# Reading the interface between a minibinder and a YkgJ family protein

A tryptophan, with its broad, flat ring, sat on a strand at one end of the target site. From there the site ran across leucine-rich loops to a helix lined with nonpolar side chains. The target was a YkgJ family cysteine cluster protein from unclassified Chloroflexota, possibly just one domain of it, and the binder was a 63-residue minibinder.

Target sequence: MDKGKAIGTFLAHVDRHGQLLLLTDAEMEELFGREVASILAELERFSQEENVCSGCGGDCCRDIGCELYAPGFDRCPIYQVRPIVCRLHFCHRFDGAYKSMVIELRDIFLGCFRAVELWNGAYLKWLDVPPLAGAAPELVGGLSVWVEGVRKGTLEPGQAVGLIRRQAEEYRNRYSHIGRSDDGTASP

Starting binder: MTPENRYYLKLQEIKEDLKAFLRELRADESVSAEDALDYIIEKMLEVSRQQFEATKTFKKEKQ

In silico complex, binder last:
């Protein structure tokens, strides 16, 4: 495997990678609050224990034609700092109780990008939303209750998704005039 | 200058640094691919940090 070639491929697309907002675990917690960070840690622990992502070698990246796909690595070369959309993506190999809840949060986040025209006529996708922990404390507070209900078995995951979706609709309505100049057509 | 334009200019600056680094990597086989990737990730995190901090500034100014 030629990792030098993989590095070169990564560098050829560096400006697209810089538009993806790479986040540390601490920044994820700042954006979404402790309970989302807790769910992600559980799903990451599952992946490590069952060798999901390490055994896969990046099938999701290959299947969507991701520019970061580098088959010379055992998994995504930027795994621990993956963009938010990938941090909240869990493929069919995951069997975690929280998967559907996290995917709903990903959809909220994707709705917060806007296209910004630069001075040279190019466009940049820019995150235009304050951290959810500060801007939507009712959503973040509700997550705590709903995660605990799912953990205890007193709330079905589908019911928790419905509750998240209701609060997300209220939050999204608050933003509807700010960040909606471009539909979320994914850029490969 | 807007935060978005400042971010883009910083990304272009880092892009040129990384091109120079790639030339050195090709000339010096003692640098492992993993070490090279760690360096690149650190530079990309510098750019992402700038966007993340601008998001906080936007929240304060908009609210």

All structures and changes in binding described here were computed, and none was checked by experiment.

The starting design laid two helices on the target. On its first helix, Y7 and Y8 met the target's strands around L118, L124 and W126. On its second, L37, I40, I41 and M44 covered nonpolar surface, while Q51 and T55 lay against target W126 and L127, respectively. Each mutant was compared with the current lead, the best design up to that point. Edits always refer to binder positions.

## 1. Q51P+T55L

This mutant's engagement with the target likely remained steady. On the binder's second helix, P51 kept the glutamine's packing against target L21 and W126, while L55 held target L127 and also reached P131. Binder A54 lost touch with target W126. Proline tends to strain a helix, so a cost there may have offset leucine's extra reach. Neither edit was kept.

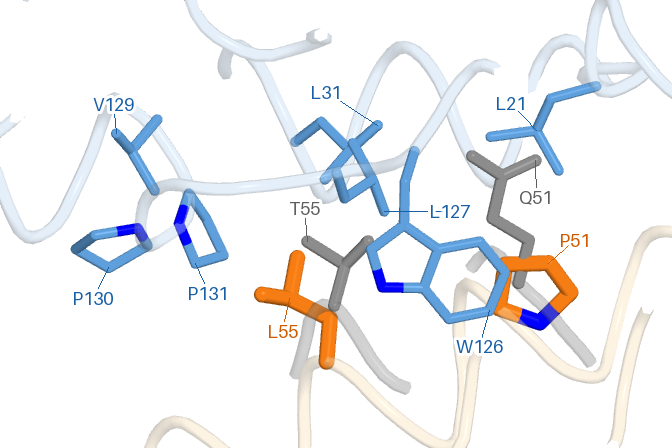
Q51P+T55L near target L21, W126, L127 and P131, with old side chains in gray, new ones in orange and target residues in blue. The close-ups each come from a single predicted structure, whose polar contacts are dashed; only those that persist from model to model count as bonds in the text.

## 2. N5K+E34Y

The binder with N5K+E34Y was predicted to be comparable to the current lead. K5, on the first helix, rested on target W119 as asparagine had. On the second helix, E34 had made no lasting contact, whereas Y34 packed against target F73. Elsewhere, binder L18 left target L11. The new aromatic pairing brought no evident net benefit, and the starting design remained the lead.

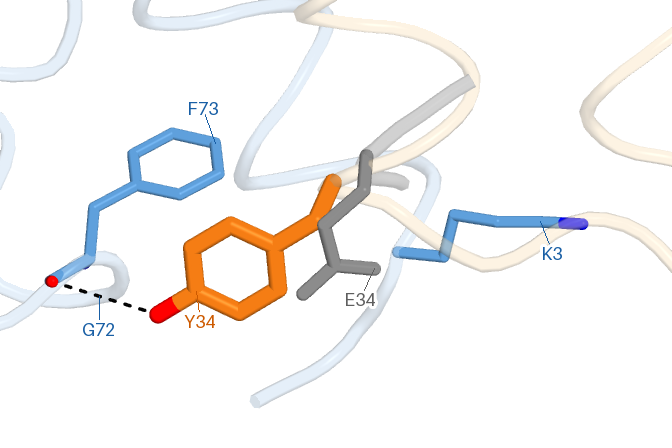
E34Y beside target K3, G72 and F73.

## 3. F52L+F58L

With F52L+F58L, predicted binding stayed about where it was. On the second helix, F52 had lain against target E27, E30 and L31, while F58 only grazed D128 and I178. The mutant could not be placed reliably on the target, so the tie was weak evidence that leucine could replace either ring. Both edits were dropped.

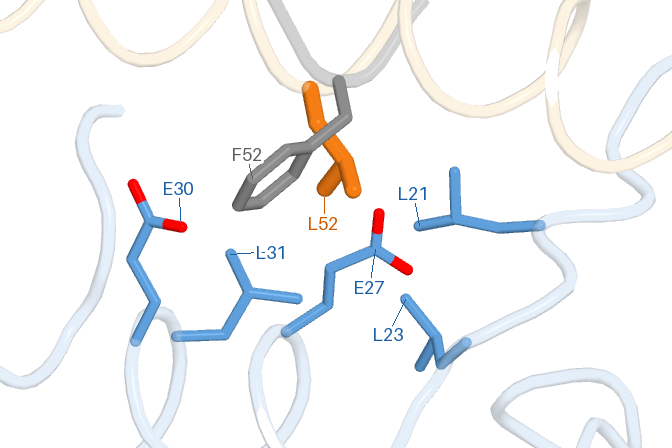
F52L with target L21, L23, E27, E30 and L31.

## 4. L9K+L37G

After L9K+L37G, the complex was expected to form less readily. Binder L9, on the first helix, had only brushed target W119, but L37, on the second, had packed against target F73 and P77. The mutant's position was uncertain. Glycine removes the side chain and loosens helices, making it a plausible culprit, though the lysine could not be cleared. The lead was unchanged.

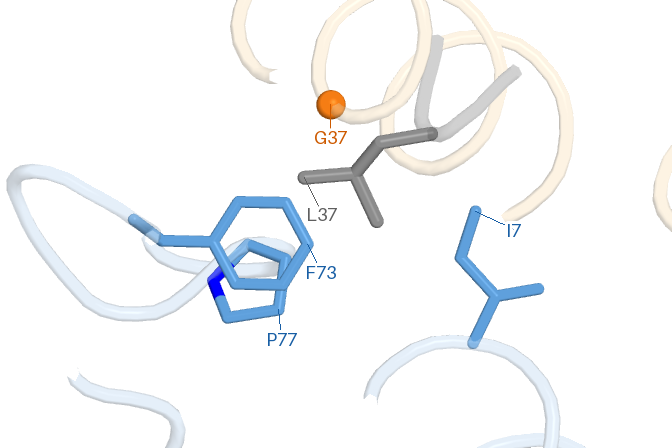
L37G facing target I7, F73 and P77.

## 5. Y7W+Q51I

Carrying Y7W+Q51I, the binder was predicted to underperform the current lead. Binder Y7 had hydrogen-bonded to the backbone of target G18 and packed against L124 and W126. Binder Q51 also touched target W126, so both edits altered that ring's neighbors. No dependable model of the complex emerged. A bulkier tryptophan or a branched isoleucine may have fitted poorly there, and neither was retained.

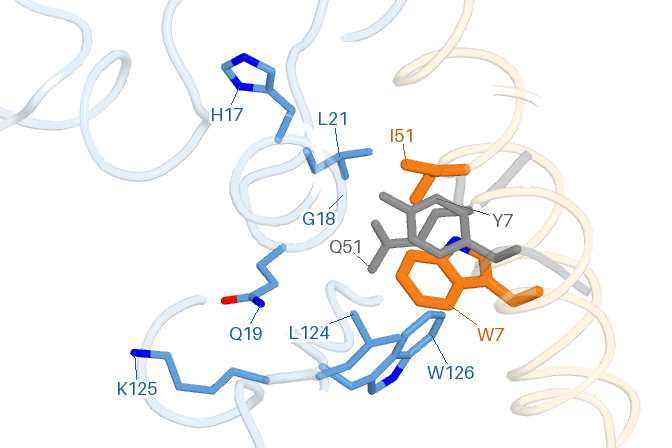
Y7W+Q51I around target G18, L21, L124 and W126.

## 6. L22V+M44N

Binding was modelled for L22V+M44N, and the pair hurt it. Binder L22, on the first helix, had covered target L11, and M44, on the second, had covered target V14 and H17. Valine is shorter than leucine, and asparagine is both shorter and more polar than methionine. Poorer nonpolar coverage was a reasonable inference, although the mutant's placement was too uncertain to show it. The edits were discarded.

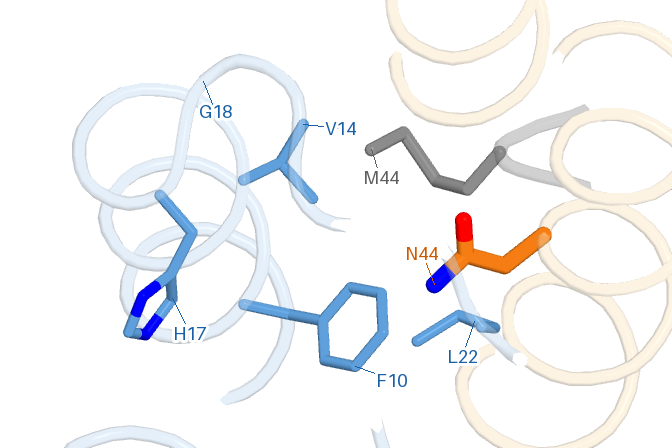
M44N near target F10, V14, H17 and L22.

## 7. Y7L+T55Y

This mutant's engagement with the target likely intensified, and by a large margin. Binder T55 had touched only target L127. Y55 spread across target L21, L31, F113, W126 and L127 and hydrogen-bonded to the backbone of K125. Binder L7 kept its packing on target L124 and W126 but gave up the tyrosine's bond to G18.

The binder also shifted, bringing its L18 and K19 onto target V14. A large ring with a polar tip seemed well suited to the nonpolar hollow by position 55, though this mutant could not separate the two edits. Both were carried forward in the new lead.

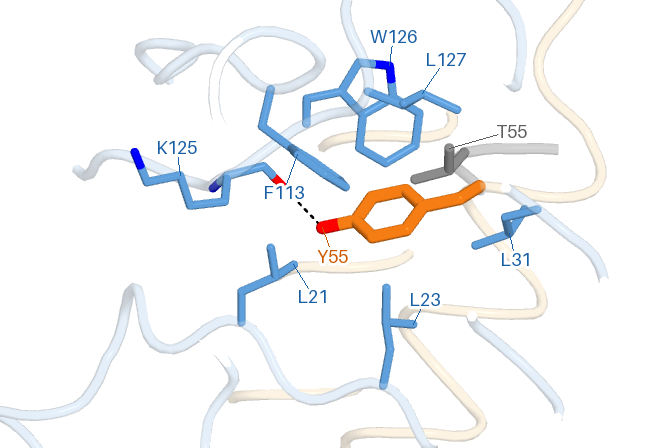
T55Y among target L21, L31, F113, K125, W126 and L127.

## 8. E4Q+L37F

The binder with E4Q+L37F was a far weaker prospect than the current lead, according to the prediction. Binder E4, early in the first helix, had packed on target W126, and L37 had nestled against target I7, F73 and P77. The mutant gave no trustworthy arrangement. Losing the charge at position 4 or crowding position 37 with a rigid ring could each have contributed. Neither edit was adopted.

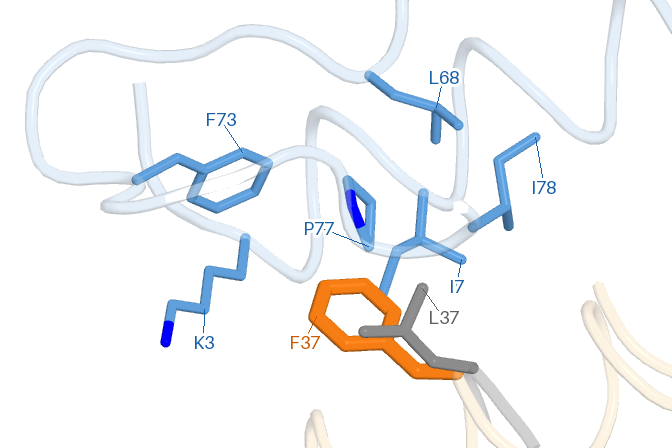
L37F near target I7, F73, P77 and I78.

## 9. L7Y+E46D

When it came to L7Y+E46D, predicted binding got better. The restored binder Y7 packed on target L124, without the leucine's contact with W126 or its own original bond to G18. Position 46, on the second helix, had no stable target contact as either acid. The binder shifted again, placing its E4 on target V116 and L124 and its K19 on target L11.

These contacts did not clearly explain the gain. Still, leucine at position 7 was evidently dispensable, which pointed to T55Y as the likelier source of the earlier advance. This mutant became the current lead.

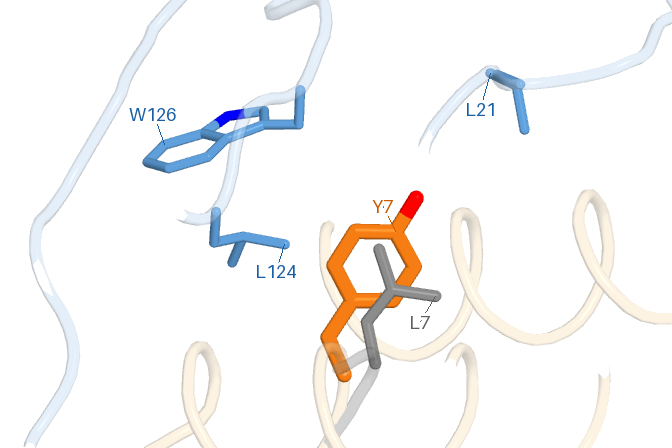
L7Y beside target L21, L124 and W126.

## 10. E4I+L9F

Once the binder underwent E4I+L9F, its complex was predicted to form far less readily. I4 kept the glutamate's packing on target V116 and L124 and added W126, while F9 touched target W119 as leucine had. Elsewhere, binder K15 lost its hydrogen bond to the backbone of target H17, and binder I40 left target F73. The local contacts did not account for so large a drop, a reminder that more nonpolar contact need not help. The lead stood.

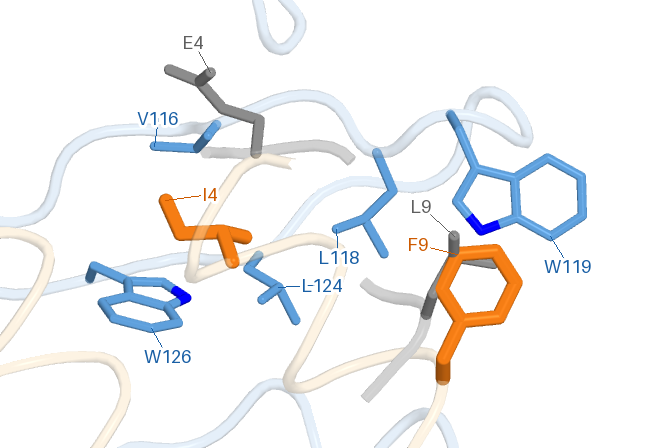
E4I+L9F near target V116, L118, W119, L124 and W126, with the old binder laid onto the new pose.

## 11. L9D+L25F

With L9D+L25F included, the binder was expected to fall far behind the current lead. Both edits lay on the first helix. D9 abandoned target W119, and the neighboring binder Y8 lost that contact too. F25 kept target I7 and added G4, but the backbone hydrogen bond from L25 to target K3 disappeared as the binder shifted. Aspartate's charge and phenylalanine's bulk may have unseated opposite ends of the helix. Both were rejected.

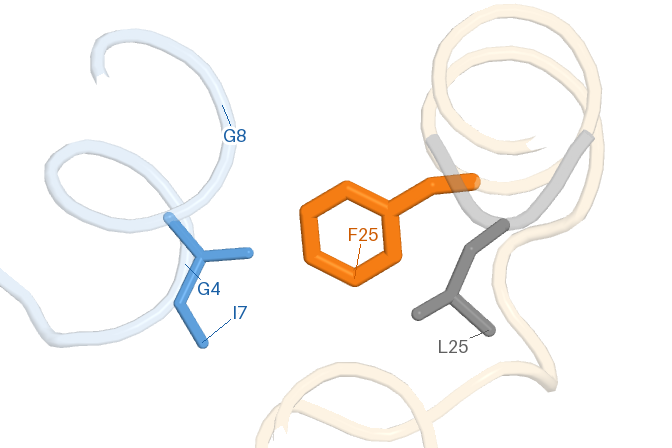
L25F against target G4, I7 and G8, with the old binder laid onto the new pose.

## 12. L37M+I41E

L37M+I41E hurt binding in the prediction. M37 preserved the leucine's contacts with target F73, R75 and P77. Further along the second helix, E41 traded isoleucine's packing on target P77 for a salt bridge with R75, and binder S48 lost its packing on target L22. An exposed ion pair may have been poor compensation for lost nonpolar contact, though methionine's share was unknown. The edits were not carried forward.

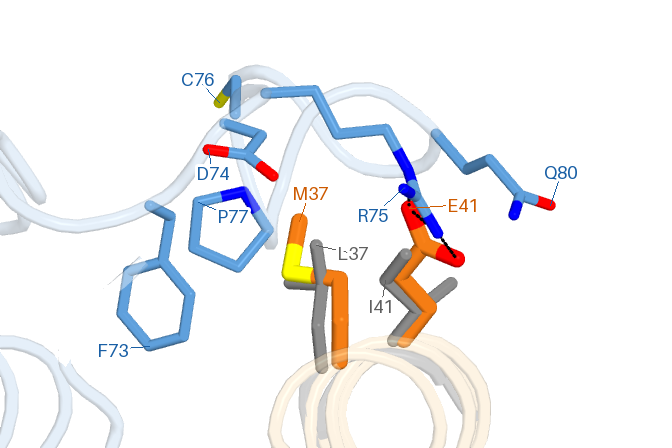
L37M+I41E along target F73, R75 and P77.

## 13. I40L+K56R

This mutant's engagement with the target likely changed little. On the second helix, L40 kept target F73 and exchanged I7 for F10 and P77. R56 maintained the lysine's salt bridge with target E30, while binder Y55 lost target L21. Each edit preserved its side chain's chemical character, which probably explained the tolerance. The current lead stayed in place.

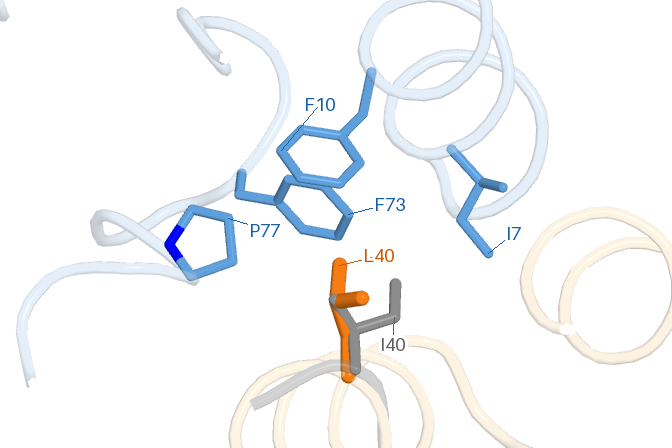
I40L among target I7, F10, F73 and P77.

## 14. K19M+R23P

The binder with K19M+R23P came out far weaker than the current lead in the computation. Binder K19 had laid its chain across target L11 and V14 and formed a salt bridge with D15. M19 retained only target L11, although binder K15 picked up a bridge to D15. Position 23 hardly met the target before or after, but proline there could have distorted the first helix. Either change might have caused the loss, and both were set aside.

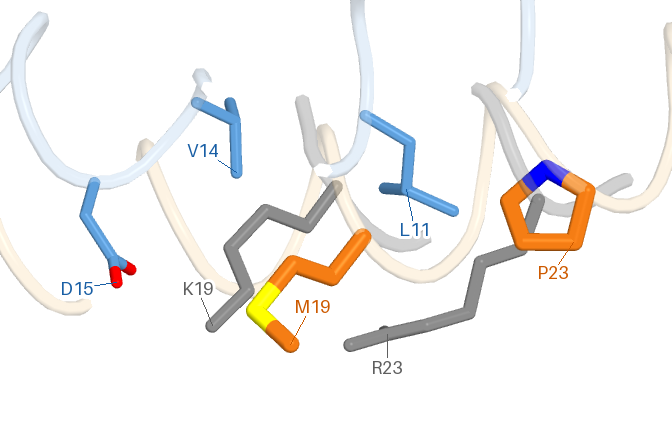
K19M+R23P near target L11, V14 and D15.

## 15. L37F+I40R

For L37F+I40R, predicted binding got much worse. Binder L37 had packed on target F73, R75 and P77, and I40 on target I7 and F73. The mutant's placement could not be established. Arginine would bring positive charge into a largely nonpolar patch near target R75, and phenylalanine at position 37 had already appeared in a much weaker mutant. Neither edit was kept.

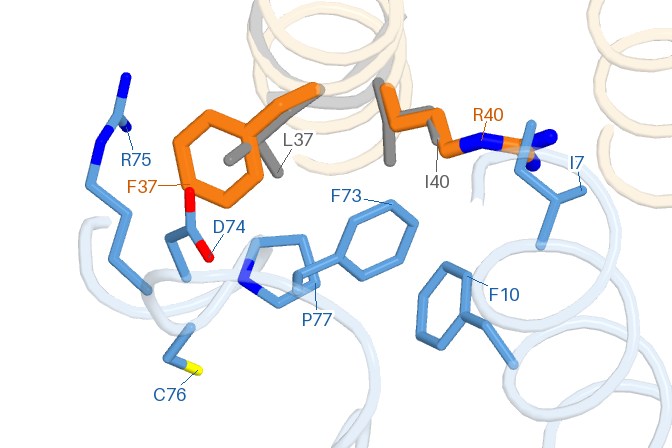
L37F+I40R near target I7, F10, F73, R75 and P77, with the mutant laid onto the earlier design's pose.

## The resulting design

The best design was mutant 9, which differed from the start only by E46D+T55Y. It was predicted to bind far better than the starting design, and its interface was modelled with confidence.

Final binder: MTPENRYYLKLQEIKEDLKAFLRELRADESVSAEDALDYIIEKMLDVSRQQFEAYKTFKKEKQ

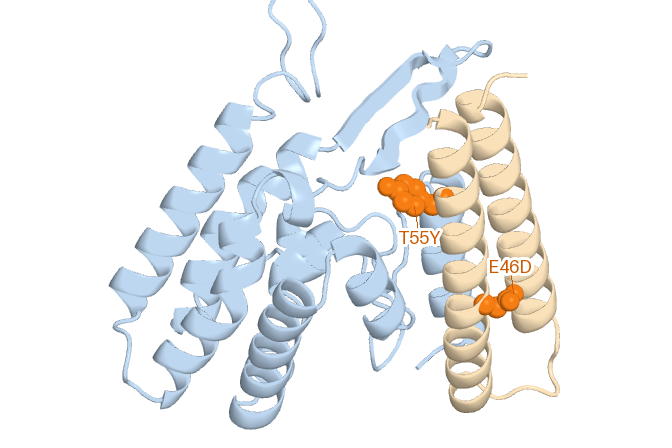
The final complex, with the target in pale blue, the binder in pale orange and the side chains that differ from the start as orange spheres.

## What the predictions favored

The clearest preference was for tyrosine at binder position 55, where the ring finally packed on target L21 and L31 and the residue hydrogen-bonded to the backbone of L127. Around it, binder F52 lay on target L23, E27 and E30, and position 56 bridged to target E30 as either lysine or arginine.

In the middle of the interface, the predictions favored aliphatic binder side chains: L22 against target I7, F10 and L11, L37 and I41 against target P77, isoleucine or leucine at 40 against target F73, and M44 against target F10 and I78. On the first helix, they favored keeping binder Y7 and Y8 on the target's strands, L9 on target W119, and the long, positive K19 beside target D15.

Every mutant that replaced binder E4, L9 or L37 was predicted to bind worse. Other things to avoid appeared to be charged or polar residues at binder positions 40, 41 and 44, extra bulk at 25, and proline at 23. Because all edits came in pairs, these preferences remained inferences about individual positions.